# An antibody against ribosomal protein S15, side chain by side chain

A tyrosine on a target helix lay right between the antibody's heavy and light chains, touching both. Beside it sat a second tyrosine, and further along came a small hydrophobic patch and a stretch rich in basic residues. The target was the 30S ribosomal protein S15 from Mycoplasma, and the binder was an antibody Fv.

Target sequence: MSTQSSVNCGDYVFQLQSVWKQIKKLQVHLKQNKKDYYGKLALAKLLSKRRKFLNYLKSKSFDDYQKVIREQSSKSKVVSS

Starting design: VH: QVQLVQSGAEVKKPGASVKVSCKASGYSFTDSVIHWVRQAPGQGLEWMGYIYTGSGETKYHQNFKDRVTMTRDTSISTAYMELSRLRSDDTAVYYCARQDLSGDDFEGMSYWGQGTTVTVSS VL: DIVMSQSPSSLSASVGDRVTITCKSSQSLYYKPYKKNALAWYQQKPGKSPKLLIYWASTRASGVPDRFSGSGSGTDFTLTISSLQPEDFATYYCQQLLQDPTFGQGTKLEIK

The predicted pose of the binder on its target:
Amino acid sequence: MSTQSSVNCGDYVFQLQSVWKQIKKLQVHLKQNKKDYYGKLALAKLLSKRRKFLNYLKSKSFDDYQKVIREQSSKSKVVSS
Amino acid sequence: QVQLVQSGAEVKKPGASVKVSCKASGYSFTDSVIHWVRQAPGQGLEWMGYIYTGSGETKYHQNFKDRVTMTRDTSISTAYMELSRLRSDDTAVYYCARQDLSGDDFEGMSYWGQGTTVTVSS
Amino acid sequence: DIVMSQSPSSLSASVGDRVTITCKSSQSLYYKPYKKNALAWYQQKPGKSPKLLIYWASTRASGVPDRFSGSGSGTDFTLTISSLQPEDFATYYCQQLLQDPTFGQGTKLEIK
Repeated sequence: MSTQSSVNCGDYVFQLQSVWKQIKKLQVHLKQNKKDYYGKLALAKLLSKRRKFLNYLKSKSFDDYQKVIREQSSKSKVVSS
Repeated sequence: QVQLVQSGAEVKKPGASVKVSCKASGYSFTDSVIHWVRQAPGQGLEWMGYIYTGSGETKYHQNFKDRVTMTRDTSISTAYMELSRLRSDDTAVYYCARQDLSGDDFEGMSYWGQGTTVTVSS
Repeated sequence: DIVMSQSPSSLSASVGDRVTITCKSSQSLYYKPYKKNALAWYQQKPGKSPKLLIYWASTRASGVPDRFSGSGSGTDFTLTISSLQPEDFATYYCQQLLQDPTFGQGTKLEIK
């Protein structure tokens, strides 16, 4: 088990939590508004942002990465878009 | 400088398939939507569908859903559109067009490829 | 699909003229979350790819001359060229982006 420092990882964990809340809110909206093209674009943008932050976090602190993935996966109810 | 460079002109017989490529440069490929739009000779613009380059998820117009496949290869920043069971009225110029996801205001289709002429004749 | 109807289908005008092209949608294009209308205008010159002129009904895209302006709301929109230049002969298309994109049929502008 790594005892590696998580330098600057608090900022990324916070941003990932913020992005996740936005994703969940938008997914609820799009379930009710399936033709909302700009809503779909906004969701795609947030998912891309989450992917980039996760990749960076994985390279800097695998422990923090795993904690975020575990927390967000257990609460995930993915809405098809 | 954002660029979309498409593959060259194609001549096909009815019943064949065509696959057009659209290579992107000058931006993060996975931060966009690539639309495919065609234009028959002397006609207007017809939207065919789009692909989210990050996820690979697609949406096709009803008129093409049974014959079109849109894919992408992120390792070479290239989107593809394949149209099967070609007929003479598929003769058109096929464009790829980018809609940027990295900005906040979601402009329209702000960058277009040069177009690929597909001619379908017996 | 949201149907986009343009008027006129073609027109001729002289350099210096003020030109208006209209676009009507089969339903309102007002996008409530942004409080804007999801309509774009494109210019296409012979043998060339389309070029974005206007988005969100009235926002001019980067590098587009000030003589081009967009207006309207709901179902009725206009593109105006305030002082026509020789390089403005082209076909103009409106496009809705409220839902899966659709284009108007085009308006061909010829310079006398």

All structures and binding effects here were computed, not measured. HC and LC mark the binder's heavy and light chains, each numbered sequentially.

In the starting model, that first tyrosine, target Y37, met HC H35, Y50 and Q99 as well as CDR-L3. Target Y38 faced the light chain and HC F106. The heavy chain then followed the helix past target L41 and A44 to K45, S48 and K52.

## The hydrophobic patch and its edges

The first variant combined HC L101F with LC Y31R. The leucine, in CDR-H3, had rested against target L41 and A44. The tyrosine, in CDR-L1, had lain against target D36 and Y38 while hydrogen bonding to D36 and the backbone of G39.

The result was a large predicted loss, and the antibody could no longer be placed reliably on the target. Crowding by phenylalanine or removal of the tyrosine could have been responsible, but this variant could not separate them.

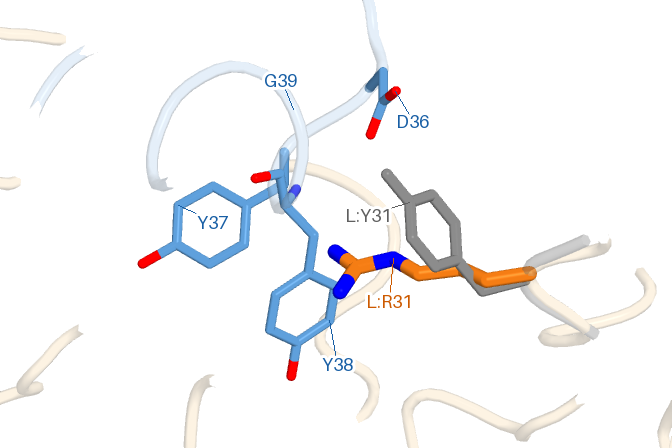
LC Y31R, laid onto the earlier design's pose, with the old side chain in gray, the new one in orange, and target D36, Y37, Y38 and G39 in blue. Only one of the repeated predictions is pictured each time, with dashes for its possible hydrogen bonds; only those that persist from model to model count as bonds in the text.

HC F106Y added a hydroxyl to a CDR-H3 ring that had touched target Y38, L41, A42 and K45. Predicted binding was essentially unchanged, and phenylalanine stayed. The tyrosine gave up target A42 but reached the others, suggesting that either aromatic ring could cover this surface.

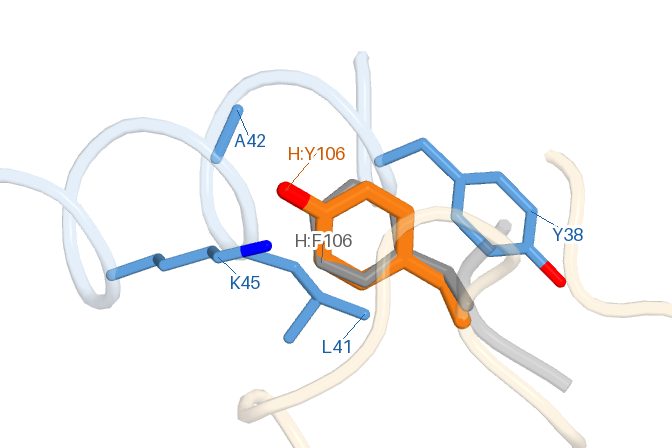
HC F106Y beside target Y38, L41, A42 and K45.

In CDR-H1, HC S28T replaced a serine that had no lasting contact with the target. The modelled interface held level, so the starting design remained in place. Threonine made no stable contact either, and its extra methyl group probably lay too far out to matter.

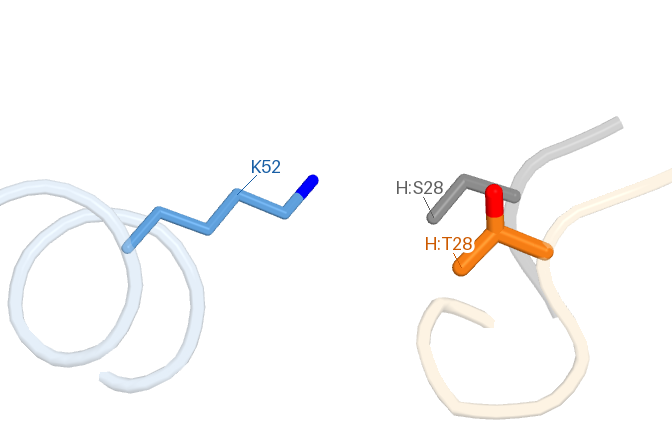
HC S28T, shown with target K52.

## Around the paired tyrosines

The next variant brought together HC T53A and LC L97Q. The threonine, in CDR-H2, had made no consistent target contact, while the leucine, in CDR-L3, had leaned on target Y37 and Y38.

Predicted binding improved, and both substitutions entered the best design so far. HC A53 still did not engage the target. LC Q97 stayed against both tyrosines and added a hydrogen bond to target Y38. Glutamine can lie along a ring while offering a polar tip, which made it the likelier source of the gain, although neither substitution was tested alone.

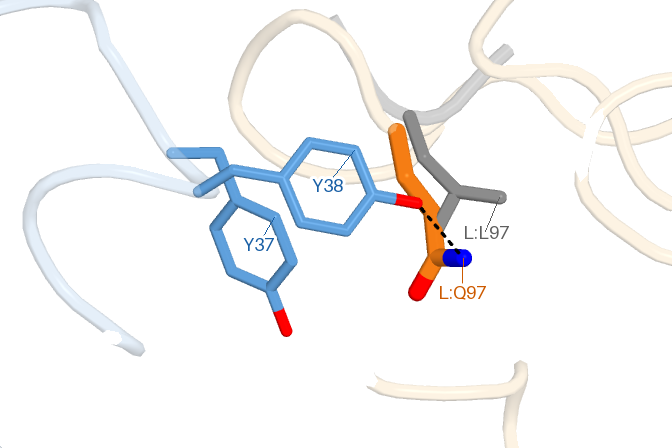
LC L97Q next to target Y37 and Y38.

HC F106L put a branched aliphatic side chain where the ring had spanned target Y38, L41, A42 and K45. The modelled interface deteriorated sharply, and the substitution was dropped. Leucine reached only target Y38 and A42. Being hydrophobic was apparently not enough without the breadth of a ring.

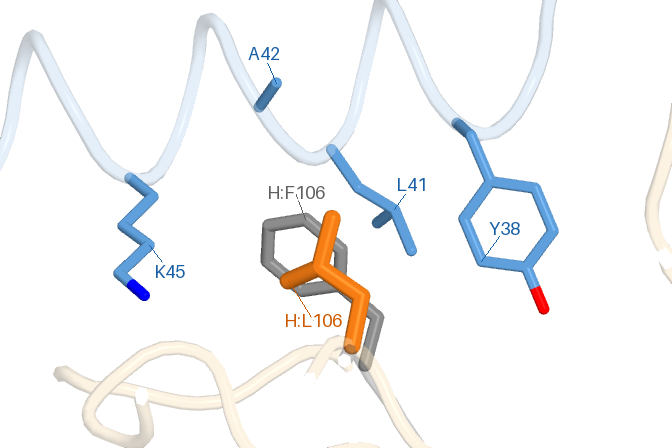
HC F106L among target Y38, L41, A42 and K45.

Another variant paired HC T30Y with LC D100P. In the best design so far, the CDR-H1 threonine had only grazed target S48 and R51, while the CDR-L3 aspartate had formed a salt bridge with target K40.

Predicted binding fell steeply, and neither substitution was kept. No dependable binding arrangement emerged. Proline removed a charge and restricted the backbone, and tyrosine added bulk at the rim, so either might have contributed.

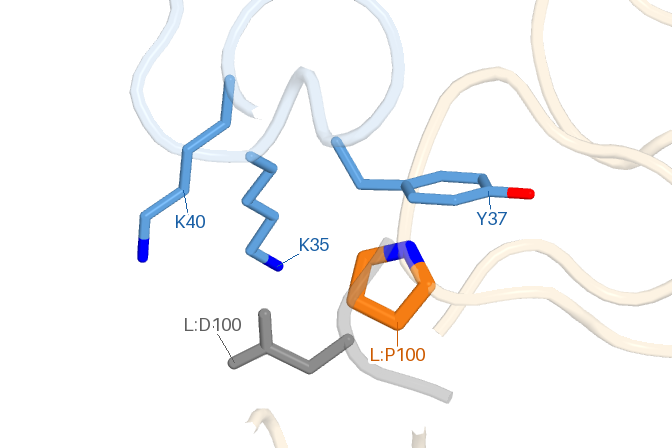
LC D100P with target K35, Y37 and K40.

LC Q97Y exchanged the glutamine that had touched both target tyrosines and hydrogen bonded to Y38. This brought a large predicted loss, and glutamine was retained. The model found no convincing placement for the antibody. Since leucine and glutamine had both fitted here, a rigid ring may simply have been too bulky.

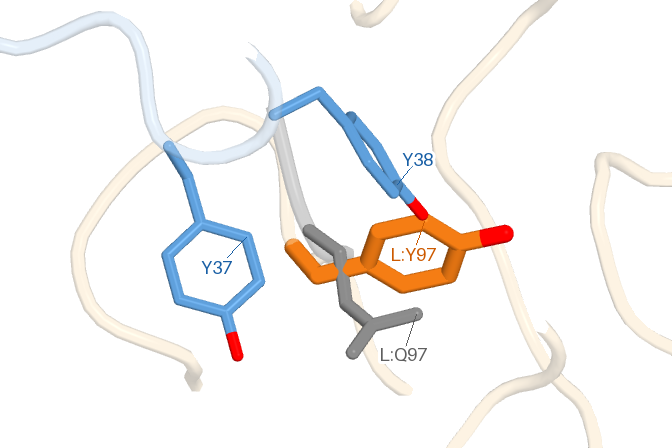
LC Q97Y, laid onto the earlier design's pose, with target Y37 and Y38.

Back in CDR-H3, HC F106V shortened the side chain lying across target Y38, L41, A42 and K45. Predicted binding was greatly reduced, and the variant was set aside.

Valine touched only target Y38. Nearby, HC Q99 stopped packing against target Y37, HC L101 lost target L41, and HC D104 lost its salt bridge to target K45. The ring therefore seemed to help position the rest of its loop.

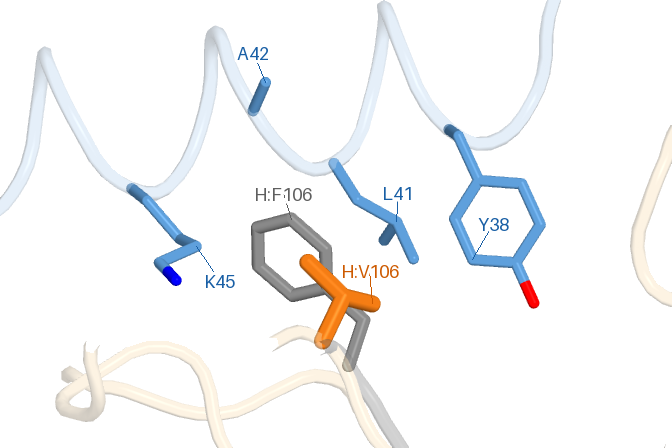
HC F106V facing target Y38, L41, A42 and K45.

HC H35V replaced a CDR-H1 histidine that had both pressed against target Y37 and hydrogen bonded to it. There was no appreciable predicted gain or loss, and histidine stayed.

Valine only brushed target Y37, and HC Q99 also lost its packing against that ring. The contacts did not explain why this cost so little, a reminder that a modelled hydrogen bond need not be essential.

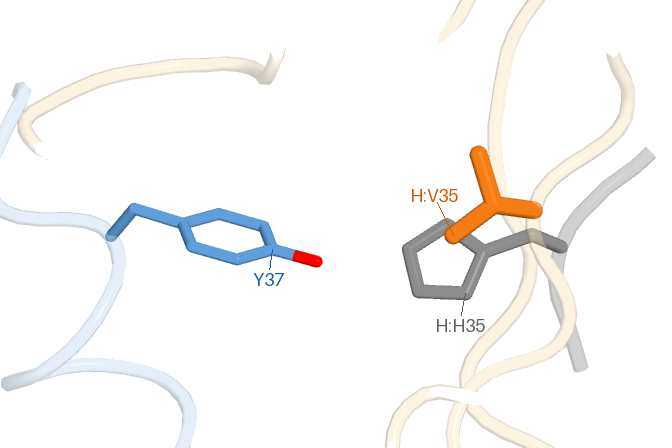
HC H35V beside target Y37.

In CDR-L1, LC Y31M replaced the tyrosine that had lain against target D36 and Y38 and hydrogen bonded to D36 and the G39 backbone. The predicted loss was large, so tyrosine remained.

The variant had no well-defined position on the target. Methionine offered neither a flat ring nor a hydroxyl, and this site probably relied on one or both. That reading also fitted the earlier variant containing LC Y31R.

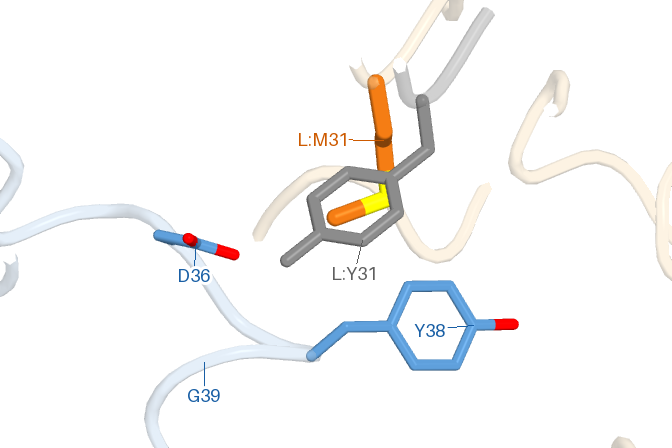
LC Y31M near target D36, Y38 and G39.

LC W56M changed a CDR-L2 tryptophan that had rested on target Y38. Predicted binding stayed about the same, and the substitution was not carried forward.

Methionine still touched target Y38, and LC Y34 now did too, although LC Y31 lost its hydrogen bond to the target G39 backbone. The light chain seemed able to repack on this side of the tyrosine.

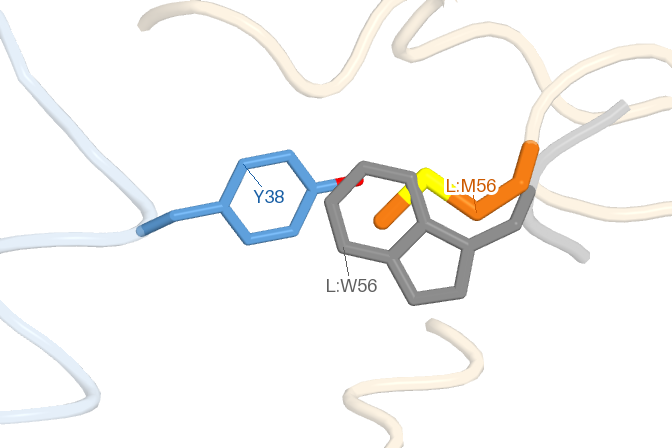
LC W56M next to target Y38.

LC A38F enlarged a CDR-L1 alanine that had sat directly against target Y38. The modelled interface deteriorated severely, and alanine was kept. No trustworthy complex was predicted. With a methyl group already reaching the target, there was probably no room for an added phenyl ring.

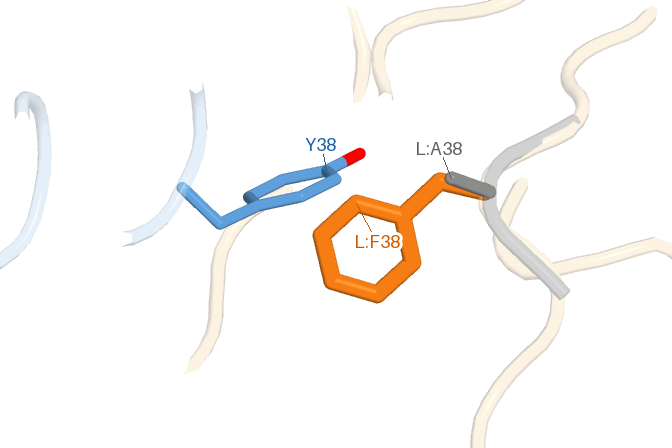
LC A38F, laid onto the earlier design's pose, with target Y38.

## The basic end of the helix

HC G54D placed an acidic side chain in CDR-H2, where glycine had made no persistent target contact. It produced a predicted gain and became part of the best design so far.

The aspartate formed a salt bridge with target R51 and a hydrogen bond with target S48, while HC D31 gave up its own bond to that serine. Because the serine had merely changed partners, the new charge pairing was the most plausible source of the gain.

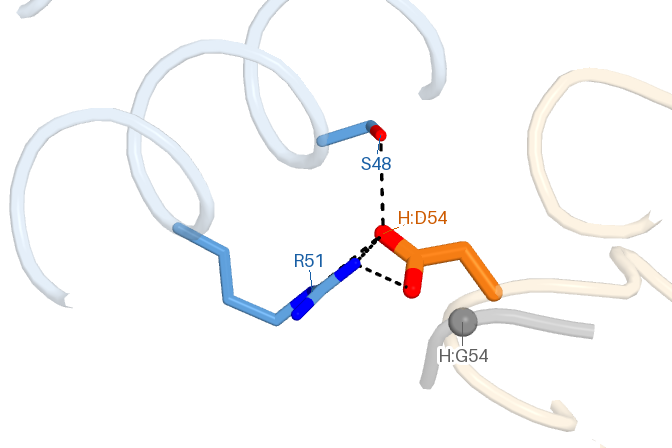
HC G54D with target S48 and R51.

## Where CDR-L3 and CDR-H3 meet the target

LC D100P then appeared alone, replacing the aspartate that had paired with target K40. Predicted binding was much reduced, and aspartate stayed.

Proline made only glancing contact with target Y37. In the other chain, HC Q99 and HC L101 lost their packing against target Y37 and L41, respectively, and the HC S102 backbone lost a hydrogen bond to target K45. This substitution was thus damaging in the model even without HC T30Y, perhaps through the missing charge, a reshaped loop, or both.

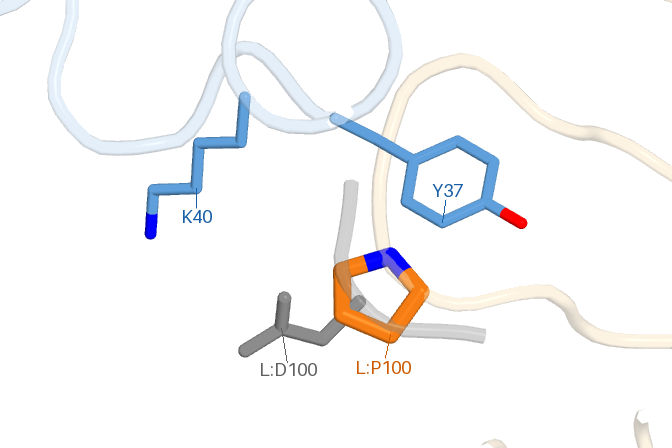
LC D100P beside target Y37 and K40.

HC F106L and LC Q97Y were next tried together. The phenylalanine had covered target Y38, L41, A42 and K45, and the glutamine had touched both target tyrosines, with a hydrogen bond to Y38. Together they gave a large predicted loss, as each had separately, and both were discarded.

HC L106 reached target Y38 and L41, while LC Y97 touched both tyrosines without the hydrogen bond. HC V33, HC Y52 and LC Y34 picked up contacts, but HC Q99, L101 and S102 suffered the same losses as in the preceding variant. The interface appeared to have shifted without making up for a looser CDR-H3.

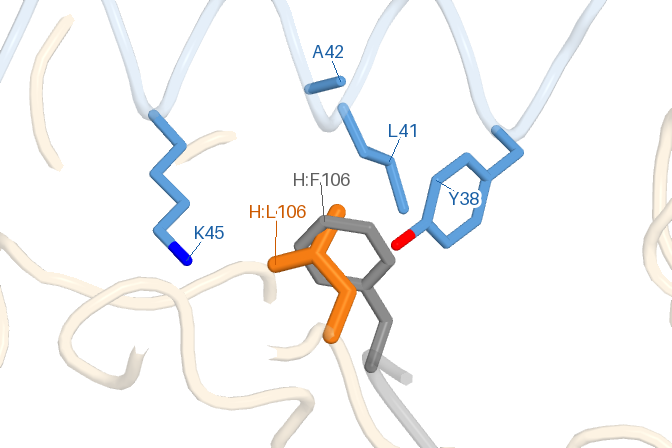
HC F106L with target Y38, L41, A42 and K45.

LC P101M replaced a CDR-L3 proline that had nestled against target Y37. The modelled interface deteriorated, and proline was retained.

Methionine still met target Y37, and contacts appeared elsewhere with target Y38 and K45. HC K59 also no longer sat close to the like-charged target K40. However, HC Y52 lost target A44, and HC D54 lost its hydrogen bond to target S48. These mixed changes gave no clear explanation, though proline's rigidity may have helped orient the antibody.

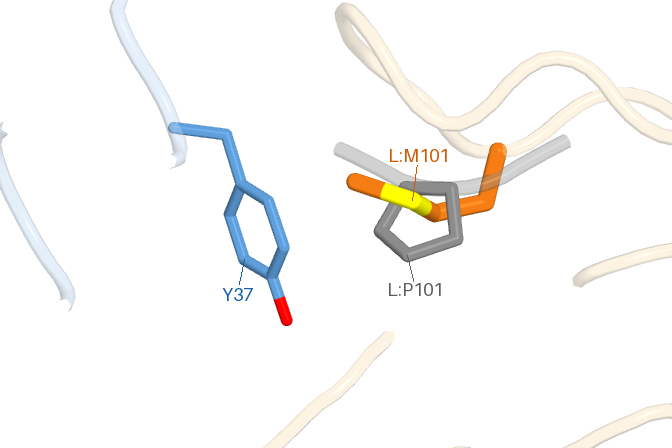
LC P101M next to target Y37.

## The flanks at CDR-H2 and CDR-L1

In CDR-H2, HC Y52V substituted valine for a tyrosine that had leaned on target A44. The modelled interface improved, making this the best design so far.

Valine kept the contact with target A44, HC L101 gained packing against that alanine, and HC T30 formed a hydrogen bond to target K52. The smaller side chain may have let the neighbouring loops settle closer to the helix.

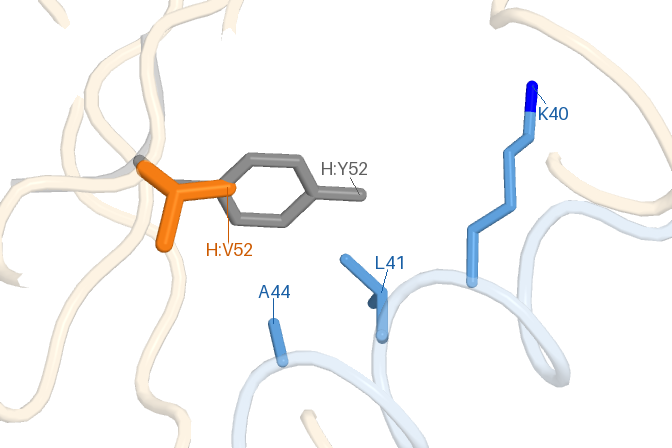
HC Y52V among target K40, L41 and A44.

LC Y31D put an aspartate in place of the tyrosine that had covered target D36 and Y38 and hydrogen bonded to D36 and the G39 backbone. Predicted binding was reduced, and tyrosine stayed.

Those contacts disappeared, leaving a negative charge close to target D36, although LC Y34 now touched target Y38. Repulsion probably contributed. Still, the variants with arginine or methionine here had also lost ground, which pointed to the missing tyrosine as the common cause.

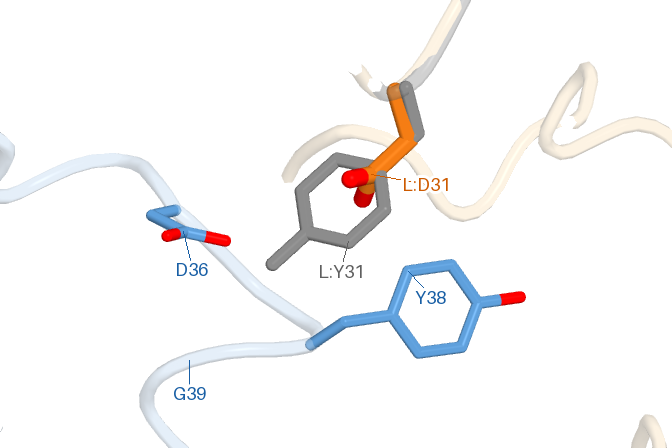
LC Y31D near target D36, Y38 and G39.

## The whole interface

The best design overall carried HC Y52V, HC T53A, HC G54D and LC L97Q. It showed a large predicted gain over the start, and its interface was modelled with confidence.

Final design: VH: QVQLVQSGAEVKKPGASVKVSCKASGYSFTDSVIHWVRQAPGQGLEWMGYIVADSGETKYHQNFKDRVTMTRDTSISTAYMELSRLRSDDTAVYYCARQDLSGDDFEGMSYWGQGTTVTVSS VL: DIVMSQSPSSLSASVGDRVTITCKSSQSLYYKPYKKNALAWYQQKPGKSPKLLIYWASTRASGVPDRFSGSGSGTDFTLTISSLQPEDFATYYCQQQLQDPTFGQGTKLEIK

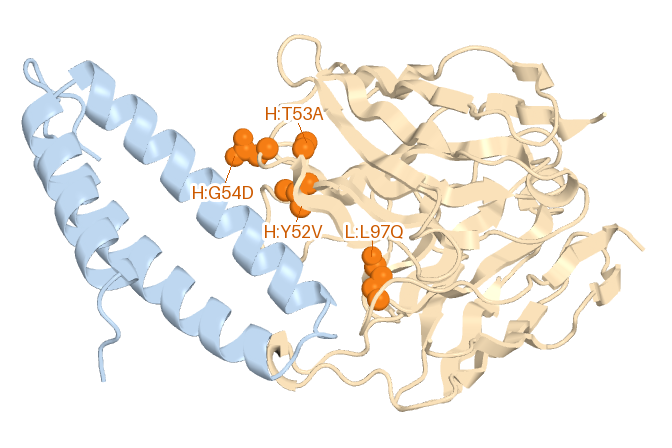
The whole final complex, with the target in pale blue, the binder in pale orange, and side chains that differ from the start as orange spheres.

So what did this target want from a binder? The predictions favored a close fit around target Y37 and Y38, with an aromatic ring at HC 106 extending towards target L41 and K45, and a tyrosine at LC 31 reaching target D36 and G39. They favored a small residue at LC 38, proline at LC 101, and glutamine at LC 97, though its gain came together with HC T53A.

Along the helix, the predictions favored a compact hydrophobic residue at HC 52 against target A44, and aspartates at HC 54 and LC 100 facing target R51 and K40. HC D31 and HC D104 made similar modelled salt bridges to target K52 and K45, but were never varied. HC 28, HC 35 and LC 56 each tolerated the one substitution tried.

The changes to avoid, by these predictions, were smaller aliphatic residues at HC 106, bulky rings at LC 38 or LC 97, proline at LC 100, methionine at LC 101, and loss of the tyrosine at LC 31.